# Single-residue changes in a minibinder against a RelE/ParE family toxin

The target was a type II toxin-antitoxin system RelE/ParE family toxin from a Chloroflexota bacterium.

Target sequence: MRSIAARAARTTSTSSSERRFPQVVPSRLVLFLRETADVLRQLPPEPKRKVRAALAELQRNPDLGDPLERELTGMRRVRVGQLRIVYRISSAGIEVIAIGPRRSIYTTLEREARRAVGGR

Starting binder sequence: MSPEEFASRAREALRRGDYDEFKRLFVSRGVSAEQVDRAIRNSRDHGLLSDEDTYLIFPSLAAAQ

The two are predicted to dock like this:
């Protein structure tokens, strides 16, 4: 009485033309500070493409970055050629805190850390 | 709610102009109402995101504390 239903399910799974490709996988949001979004927008095409690819990977695997310490505890970083992406994982998504060359990214993070302690 | 479902609902809310729902979603995640209001204004001024349609731009995030 129900054998036809079982066969239909199995038949659909064997077709190579099956629409099982995950074309749009729900992904975490990527949230930018205005300054950081401007940095991404202004990158030359090749480094911009690489940074976008790294962000896409972080949306799938948020723990790929190395954890930071001390004042930056709770943040992580990934390397993209000469650039670094500093980010935090939250329930709202991947919060991109800074993008920049290794030496200048420290200055940006120091400025943001001082603001986070604000009211002192 | 899973991070993926949150993202789907947030994107849908912005697509529909349902800013009350968008705000509720982010406030429930600990983002201040002021930060969400700024993000909505930025999205209006730049379209959702200028040349990155899947990204949201906030003038300041709780991540900066």
């Amino acid at each position: 009485m129900r054998s036809i239903a079982a066969r239909a399910a199995r038949t659909t799974s064997t077709s190579s033309s099956e629409r099982r490709f995950p074309q749009v996988v729900p992904s975490r949001l990527v949230l930018f500070l205005r300054e950081t979004a401007d940095v991404l927008r202004q990158l030359p095409p090749e480094p911009k493409r690489k940074v976008r690819a790294a962000l896409a990977e972080l949306q799938r695997n948020p723990d790929l970055g190395d954890p930071l310490e001390r004042e930056l505890t709770g943040m992580r970083r990934v390397r993209v050629g000469q650039l670094r992406i500093v980010y935090r994982i939250s329930s709202a998504g991947i919060e991109v805190i800074a993008i920049g060359p290794r030496r200048s990214i420290y200055t940006t993070l120091e400025r943001e850390a001082r603001r986070a302690v604000g009211g002192r | 709610m899973s991070p993926e479902e949150f993202a789907s609902r947030a994107r849908e809310a912005l697509r529909r102009g349902d800013y009350d729902e968008f705000k509720r979603l982010f406030v429930s995640r600990g983002v201040s109402a002021e930060q969400v209001d700024r993000a909505i204004r930025n999205s209006r001024d730049h379209g959702l995101l200028s040349d990155e349609d899947t990204y949201l731009i906030f003038p300041s995030l709780a991540a900066a504390q």

All structures and effects on binding described here were computed predictions, not experimental measurements.

Step 1. In the F6I variant, predicted recognition of the target was poorer. The change put a smaller, β-branched side chain in place of an aromatic ring in the binder's first helix. Neither the starting design nor the variant could be placed reliably on the target, so no contact explained the decline.

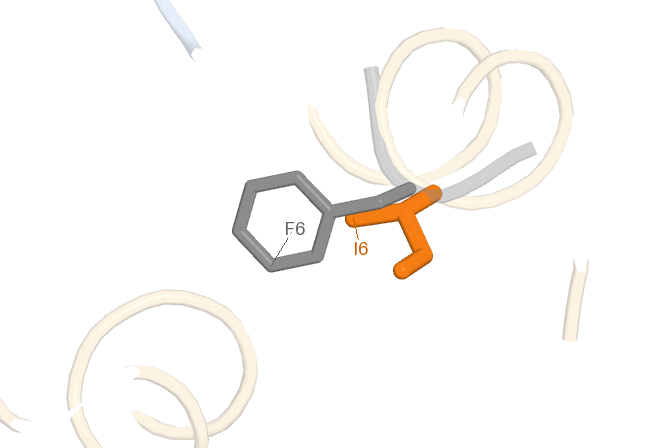
F6I, with the old binder overlaid on the new pose and no target residue near enough to draw; close-ups show the old side chain in gray, the new in orange and target residues in blue. These views use one predicted model apiece and draw its polar contacts as dashes; the discussion ignores those that don't recur across predictions.

Step 2. When F6M was introduced, the modelled complex was weaker. The binding mode again remained uncertain. Since both aliphatic replacements fared worse, the position may have favored an aromatic ring, possibly for the binder's own fold.

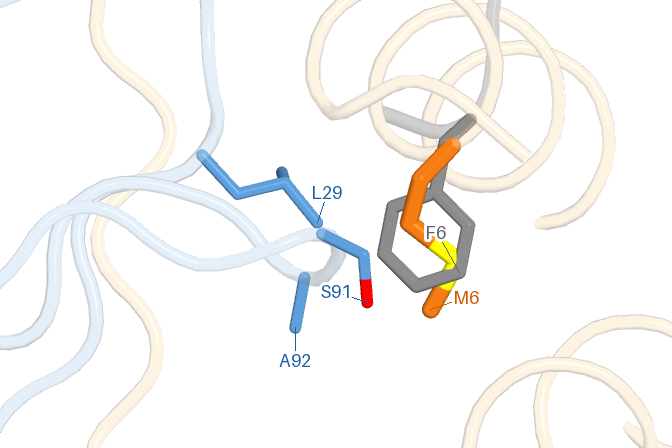
F6M with target residues L29, S91 and A92.

Step 3. For Q65N, the predicted effect on binding was neutral. Shortening the amide side chain at the binder's C-terminus left the complex unresolved, and the starting design remained the parent.

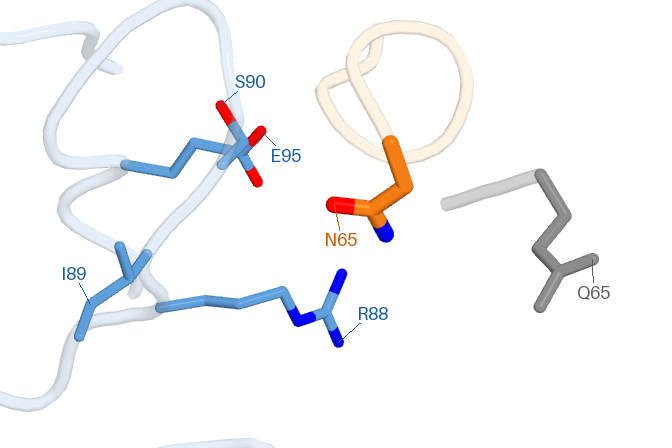
Q65N with target residues R88, I89, S90 and E95, the old binder overlaid on the new pose.

Step 4. The computed consequence of D51F was weakened binding. An acidic side chain in the binder's fourth helix became a large hydrophobic one. With no reliable placement before or after, the cause could not be traced.

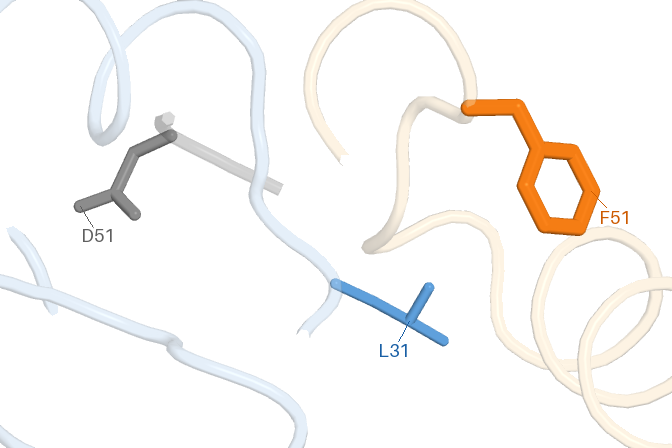
D51F with target L31, the old binder overlaid on the new pose.

Step 5. L56I left the design a stronger predicted binder, and it became the parent. A well-defined complex emerged, in which I56, in the binder's strand, lay against target L29 and L31 and formed backbone hydrogen bonds with target V30 and F32. The β-branched isoleucine favors an extended backbone more than leucine does, which may have helped the two strands pair while preserving hydrophobic contact.

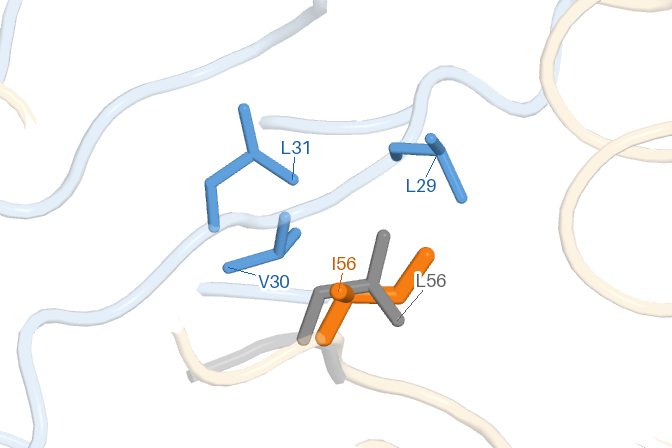
L56I with target residues L29, V30 and L31.

Step 6. The L61K substitution was neutral with respect to predicted affinity and was not kept. In the binder loop after the strand, L61 had rested against target L31, L33 and E95, whereas lysine made no lasting contact. Binder E4 gained a salt bridge with target R28, and binder S60 a hydrogen bond to target E35, which may have offset the loss.

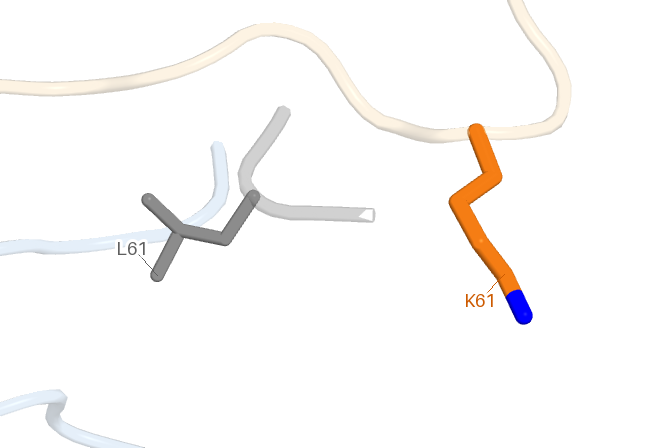
L61K, with the old binder overlaid on the new pose and no target residue near enough to draw.

Step 7. In the R29N variant, predicted recognition was poorer. Binder R29, in the second helix, had touched target S91 and formed a hydrogen bond to it involving the backbone. With the shorter, uncharged asparagine, the complex was no longer well defined. Lost reach or a lower helix propensity could have been responsible.

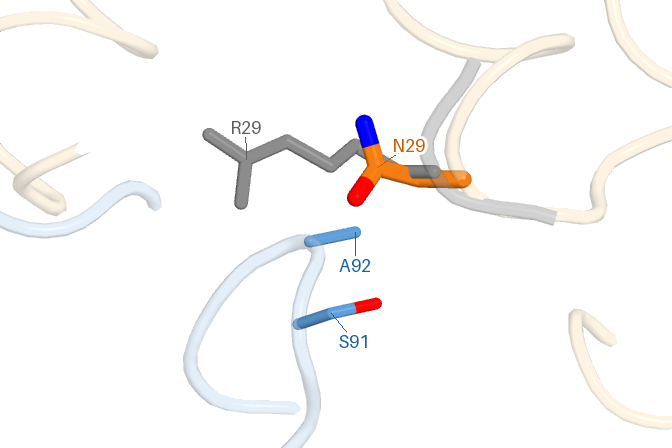
R29N with target residues S91 and A92, the variant overlaid on the parent's pose.

Step 8. When Q35S was introduced, the modelled complex was about as tight as the parent's, and the change was dropped. Neither side chain at this position in the binder's third helix engaged the target consistently. The salt bridge between binder E4 and target R28 appeared again, without evident benefit.

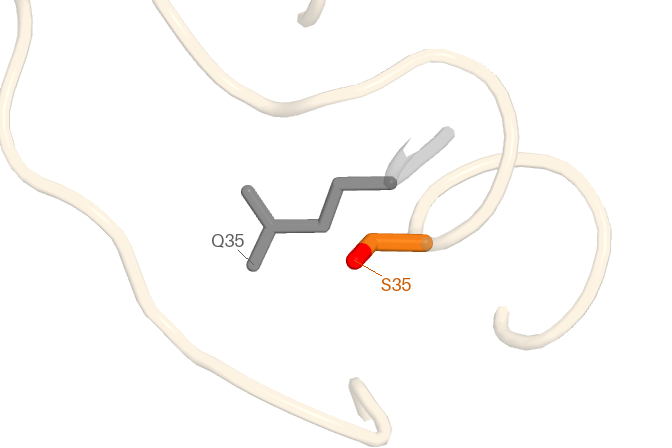
Q35S, with no target residue near enough to draw.

Step 9. For F26M, the predicted effect was neutral, and phenylalanine was retained. From the binder's second helix, both side chains reached target L29 and L31. A flexible hydrophobic chain apparently covered these leucines about as well as a ring did.

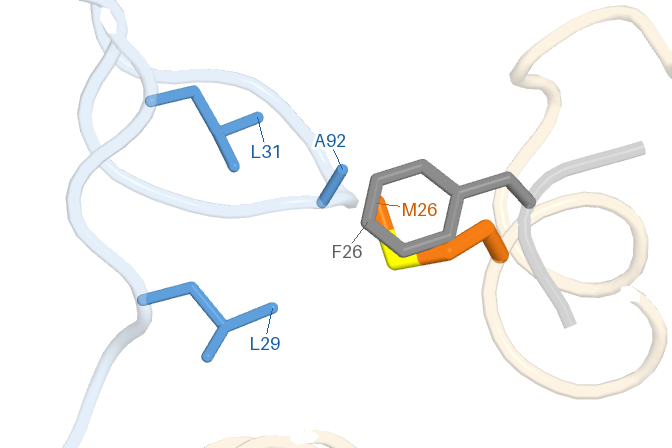
F26M with target residues L29, L31 and A92.

Step 10. The computed consequence of A7N was weakened binding. A7, in the binder's first helix, had sat against target R28 and L29, and the variant had no dependable placement. The larger, polar asparagine may have crowded this close approach or destabilized the helix.

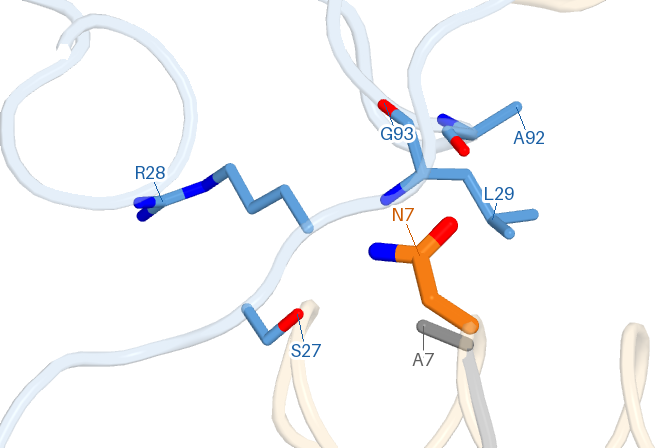
A7N with target residues S27, R28, L29, A92 and G93, the variant overlaid on the parent's pose.

Step 11. P3D left the design a much stronger predicted binder and was carried forward with L56I. Near the start of the binder's first helix, P3 had touched target R28, whereas D3 lay against target S91. Binder A7 gained a backbone hydrogen bond with target L29, and binder R11 met target S27 and R28. Binder F6 and A7 gave up their packing against target L29, and binder F26 lost target L31. Aspartate suits a helix N-terminus and formed no salt bridge with the target here, so the gain probably came from a reseating of the helix.

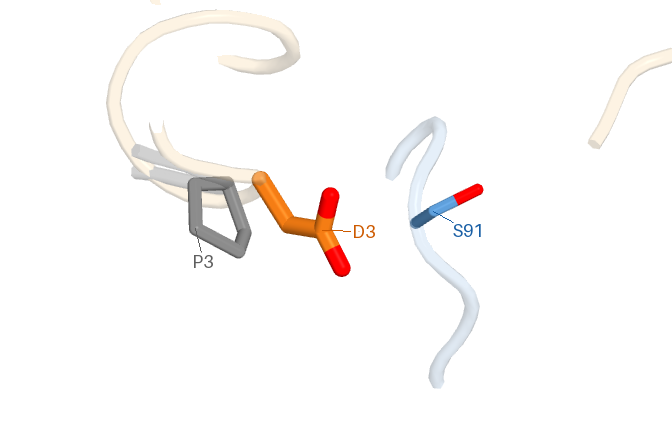
P3D with target S91, the old binder overlaid on the new pose.

Step 12. The L61F substitution greatly enhanced predicted affinity and joined P3D and L56I in the parent. F61 kept the leucine's contacts with target L31, L33 and E95 and extended to target F32 and I97. Elsewhere, binder H46 came against target A37 and R41, with a backbone-mediated hydrogen bond to the latter. The broad ring seemed to fill a largely hydrophobic patch that leucine had covered too sparsely to outperform lysine.

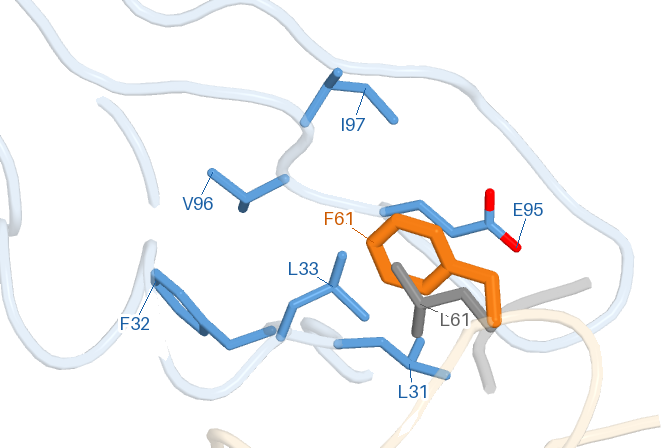
L61F with target residues L31, F32, L33, E95, V96 and I97.

Step 13. In the L48A variant, predicted recognition was far poorer. L48, in the binder's fourth helix, had met target L40, and truncating it to a methyl group left the whole complex uncertain. This leucine pairing appeared to be an important anchor, although L48 may also have supported the binder's fold.

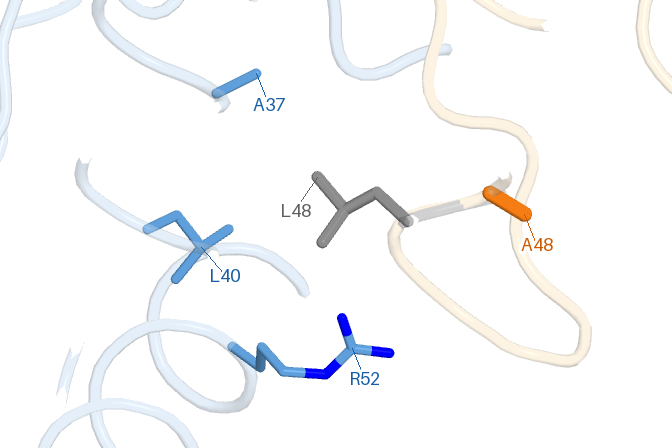
L48A with target residues A37, L40 and R52.

Step 14. When I57S was introduced, the modelled complex was much weaker and lost its defined arrangement. I57 had projected from the binder's strand onto R34 and A37 of a target helix. The small, polar serine presumably could not replace that nonpolar surface.

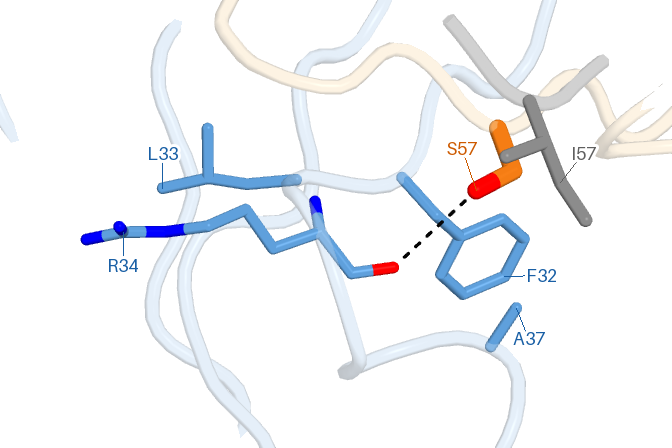
I57S with target residues F32, L33, R34 and A37.

Step 15. For I57D, the predicted effect was strongly unfavorable, again with no reliable placement. A negative charge did not compensate for the lost isoleucine, despite the nearby target R34. Together with I57S, this suggested that the position needed hydrophobic bulk and a residue suited to a strand.

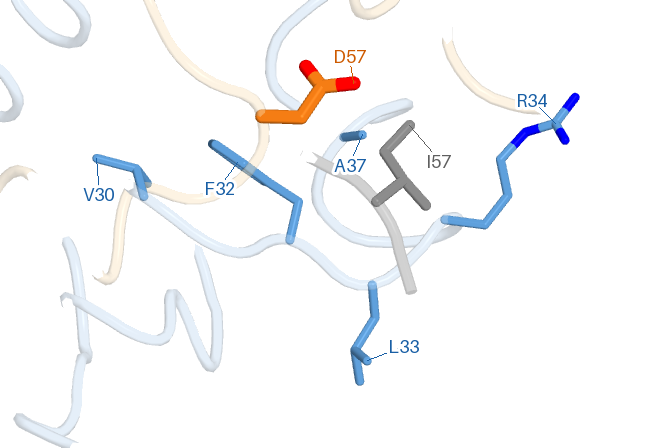
I57D with target residues V30, F32, L33, R34 and A37, the variant overlaid on the parent's pose.

Step 16. The computed consequence of F61M was greatly weakened binding. Methionine still reached target L31 and E95, but no longer F32, L33 or I97. The binder also lost the A7 backbone bond to target L29, the L48 contact with target L40 and the I56 contact with target L29. As with leucine, hydrophobicity without a ring seemed insufficient.

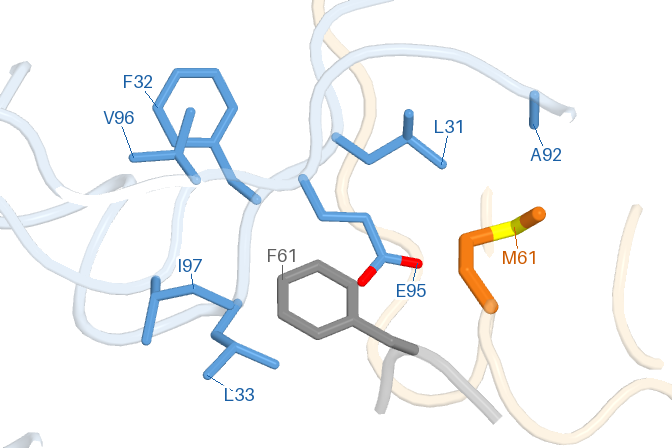
F61M with target residues L31, F32, L33, A92, E95, V96 and I97.

Step 17. T54S left the design a much weaker predicted binder. In the loop leading into the binder's strand, T54 had formed a backbone hydrogen bond with target V30, whereas serine only grazed target V30 and Q59. The binder's first helix lost its D3 contact with target S91, its E4 salt bridge with target R28 and its A7 backbone bond with target L29. Binder F6 and F26 returned to target L29 and L31, respectively. Threonine's branching may have held the backbone in position for pairing.

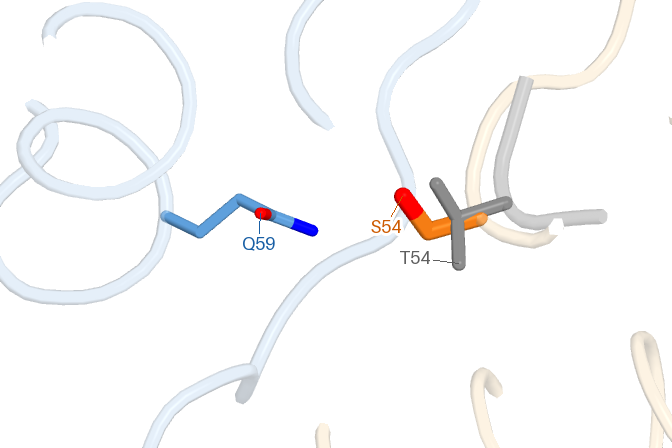
T54S with target Q59.

Step 18. The I56F substitution sharply reduced predicted affinity. F56 preserved the contacts with target L29 and L31 and the backbone bonds with target V30 and F32, so local contacts did not explain the decline. However, binder D3, E4 and A7 lost the same interactions as in step 17, and binder F6 returned to target L29. The bulkier ring may have displaced the first helix; like leucine, it also lacked β-branching.

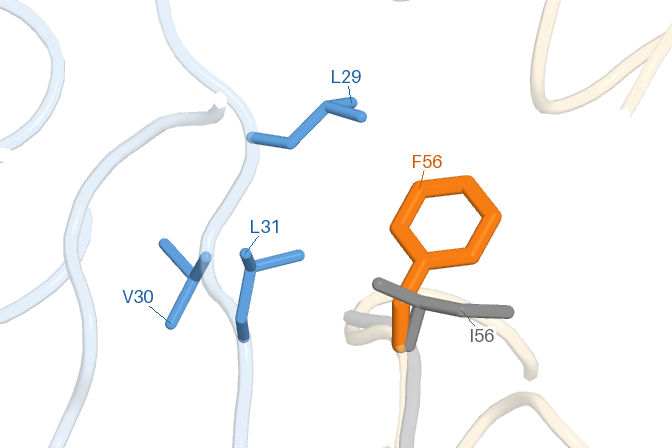
I56F with target residues L29, V30 and L31.

Step 19. In the H46W variant, predicted recognition was far poorer. H46, in the binder's third helix, had lain against target R34, A37 and R41 and hydrogen-bonded to D38 and R41. Tryptophan touched target A37, L40 and R41 but made neither bond. Binder D3 traded target S91 for a salt bridge with R28, and binder F26 regained target L31, while the binder's E4 salt bridge and A7 backbone bond were lost. The compact, polar imidazole probably suited this charged helix surface better than the large indole.

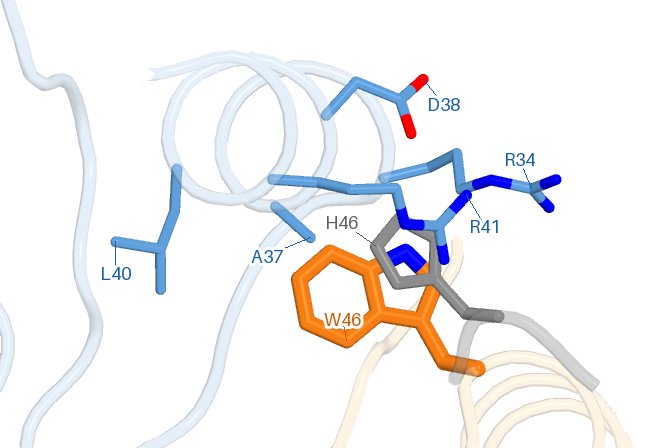
H46W with target residues R34, A37, D38, L40 and R41.

The best design was that of step 12, carrying P3D, L56I and L61F. It had a confidently modelled interface and was predicted to bind far better than the starting design.

Final binder sequence: MSDEEFASRAREALRRGDYDEFKRLFVSRGVSAEQVDRAIRNSRDHGLLSDEDTYIIFPSFAAAQ

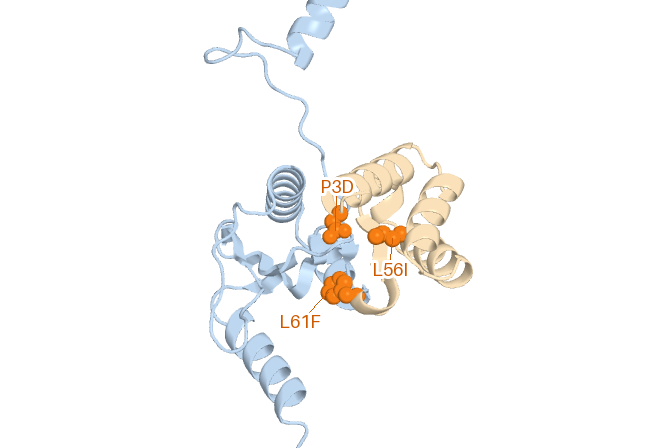
The final complex, with the target in pale blue, the binder in pale orange and side chains that differ from the start as orange spheres.

Overall, the predictions favored a binder strand paired with target V30 and F32 through the backbones of binder T54, I56 and F58, with binder Y55 against target V30, F32, L40 and L55. They favored β-branched residues at binder positions 54 and 56, hydrophobic bulk at 48 and 57, an aromatic ring at 61 over target L31, L33 and I97, and a hydrogen-bonding histidine at 46 beside target D38 and R41. In the binder's first helix, they favored aspartate at 3, phenylalanine at 6 and a small residue at 7, with E4 and R11 engaging the target loop from S27 to L29. In the earlier parents, binder positions 26, 35 and 65 tolerated the replacements tried, whereas R29N and D51F were disfavored. The predictions argued against shrinking the hydrophobic anchors, making position 57 polar, or forcing larger side chains into positions 7, 46 and 56.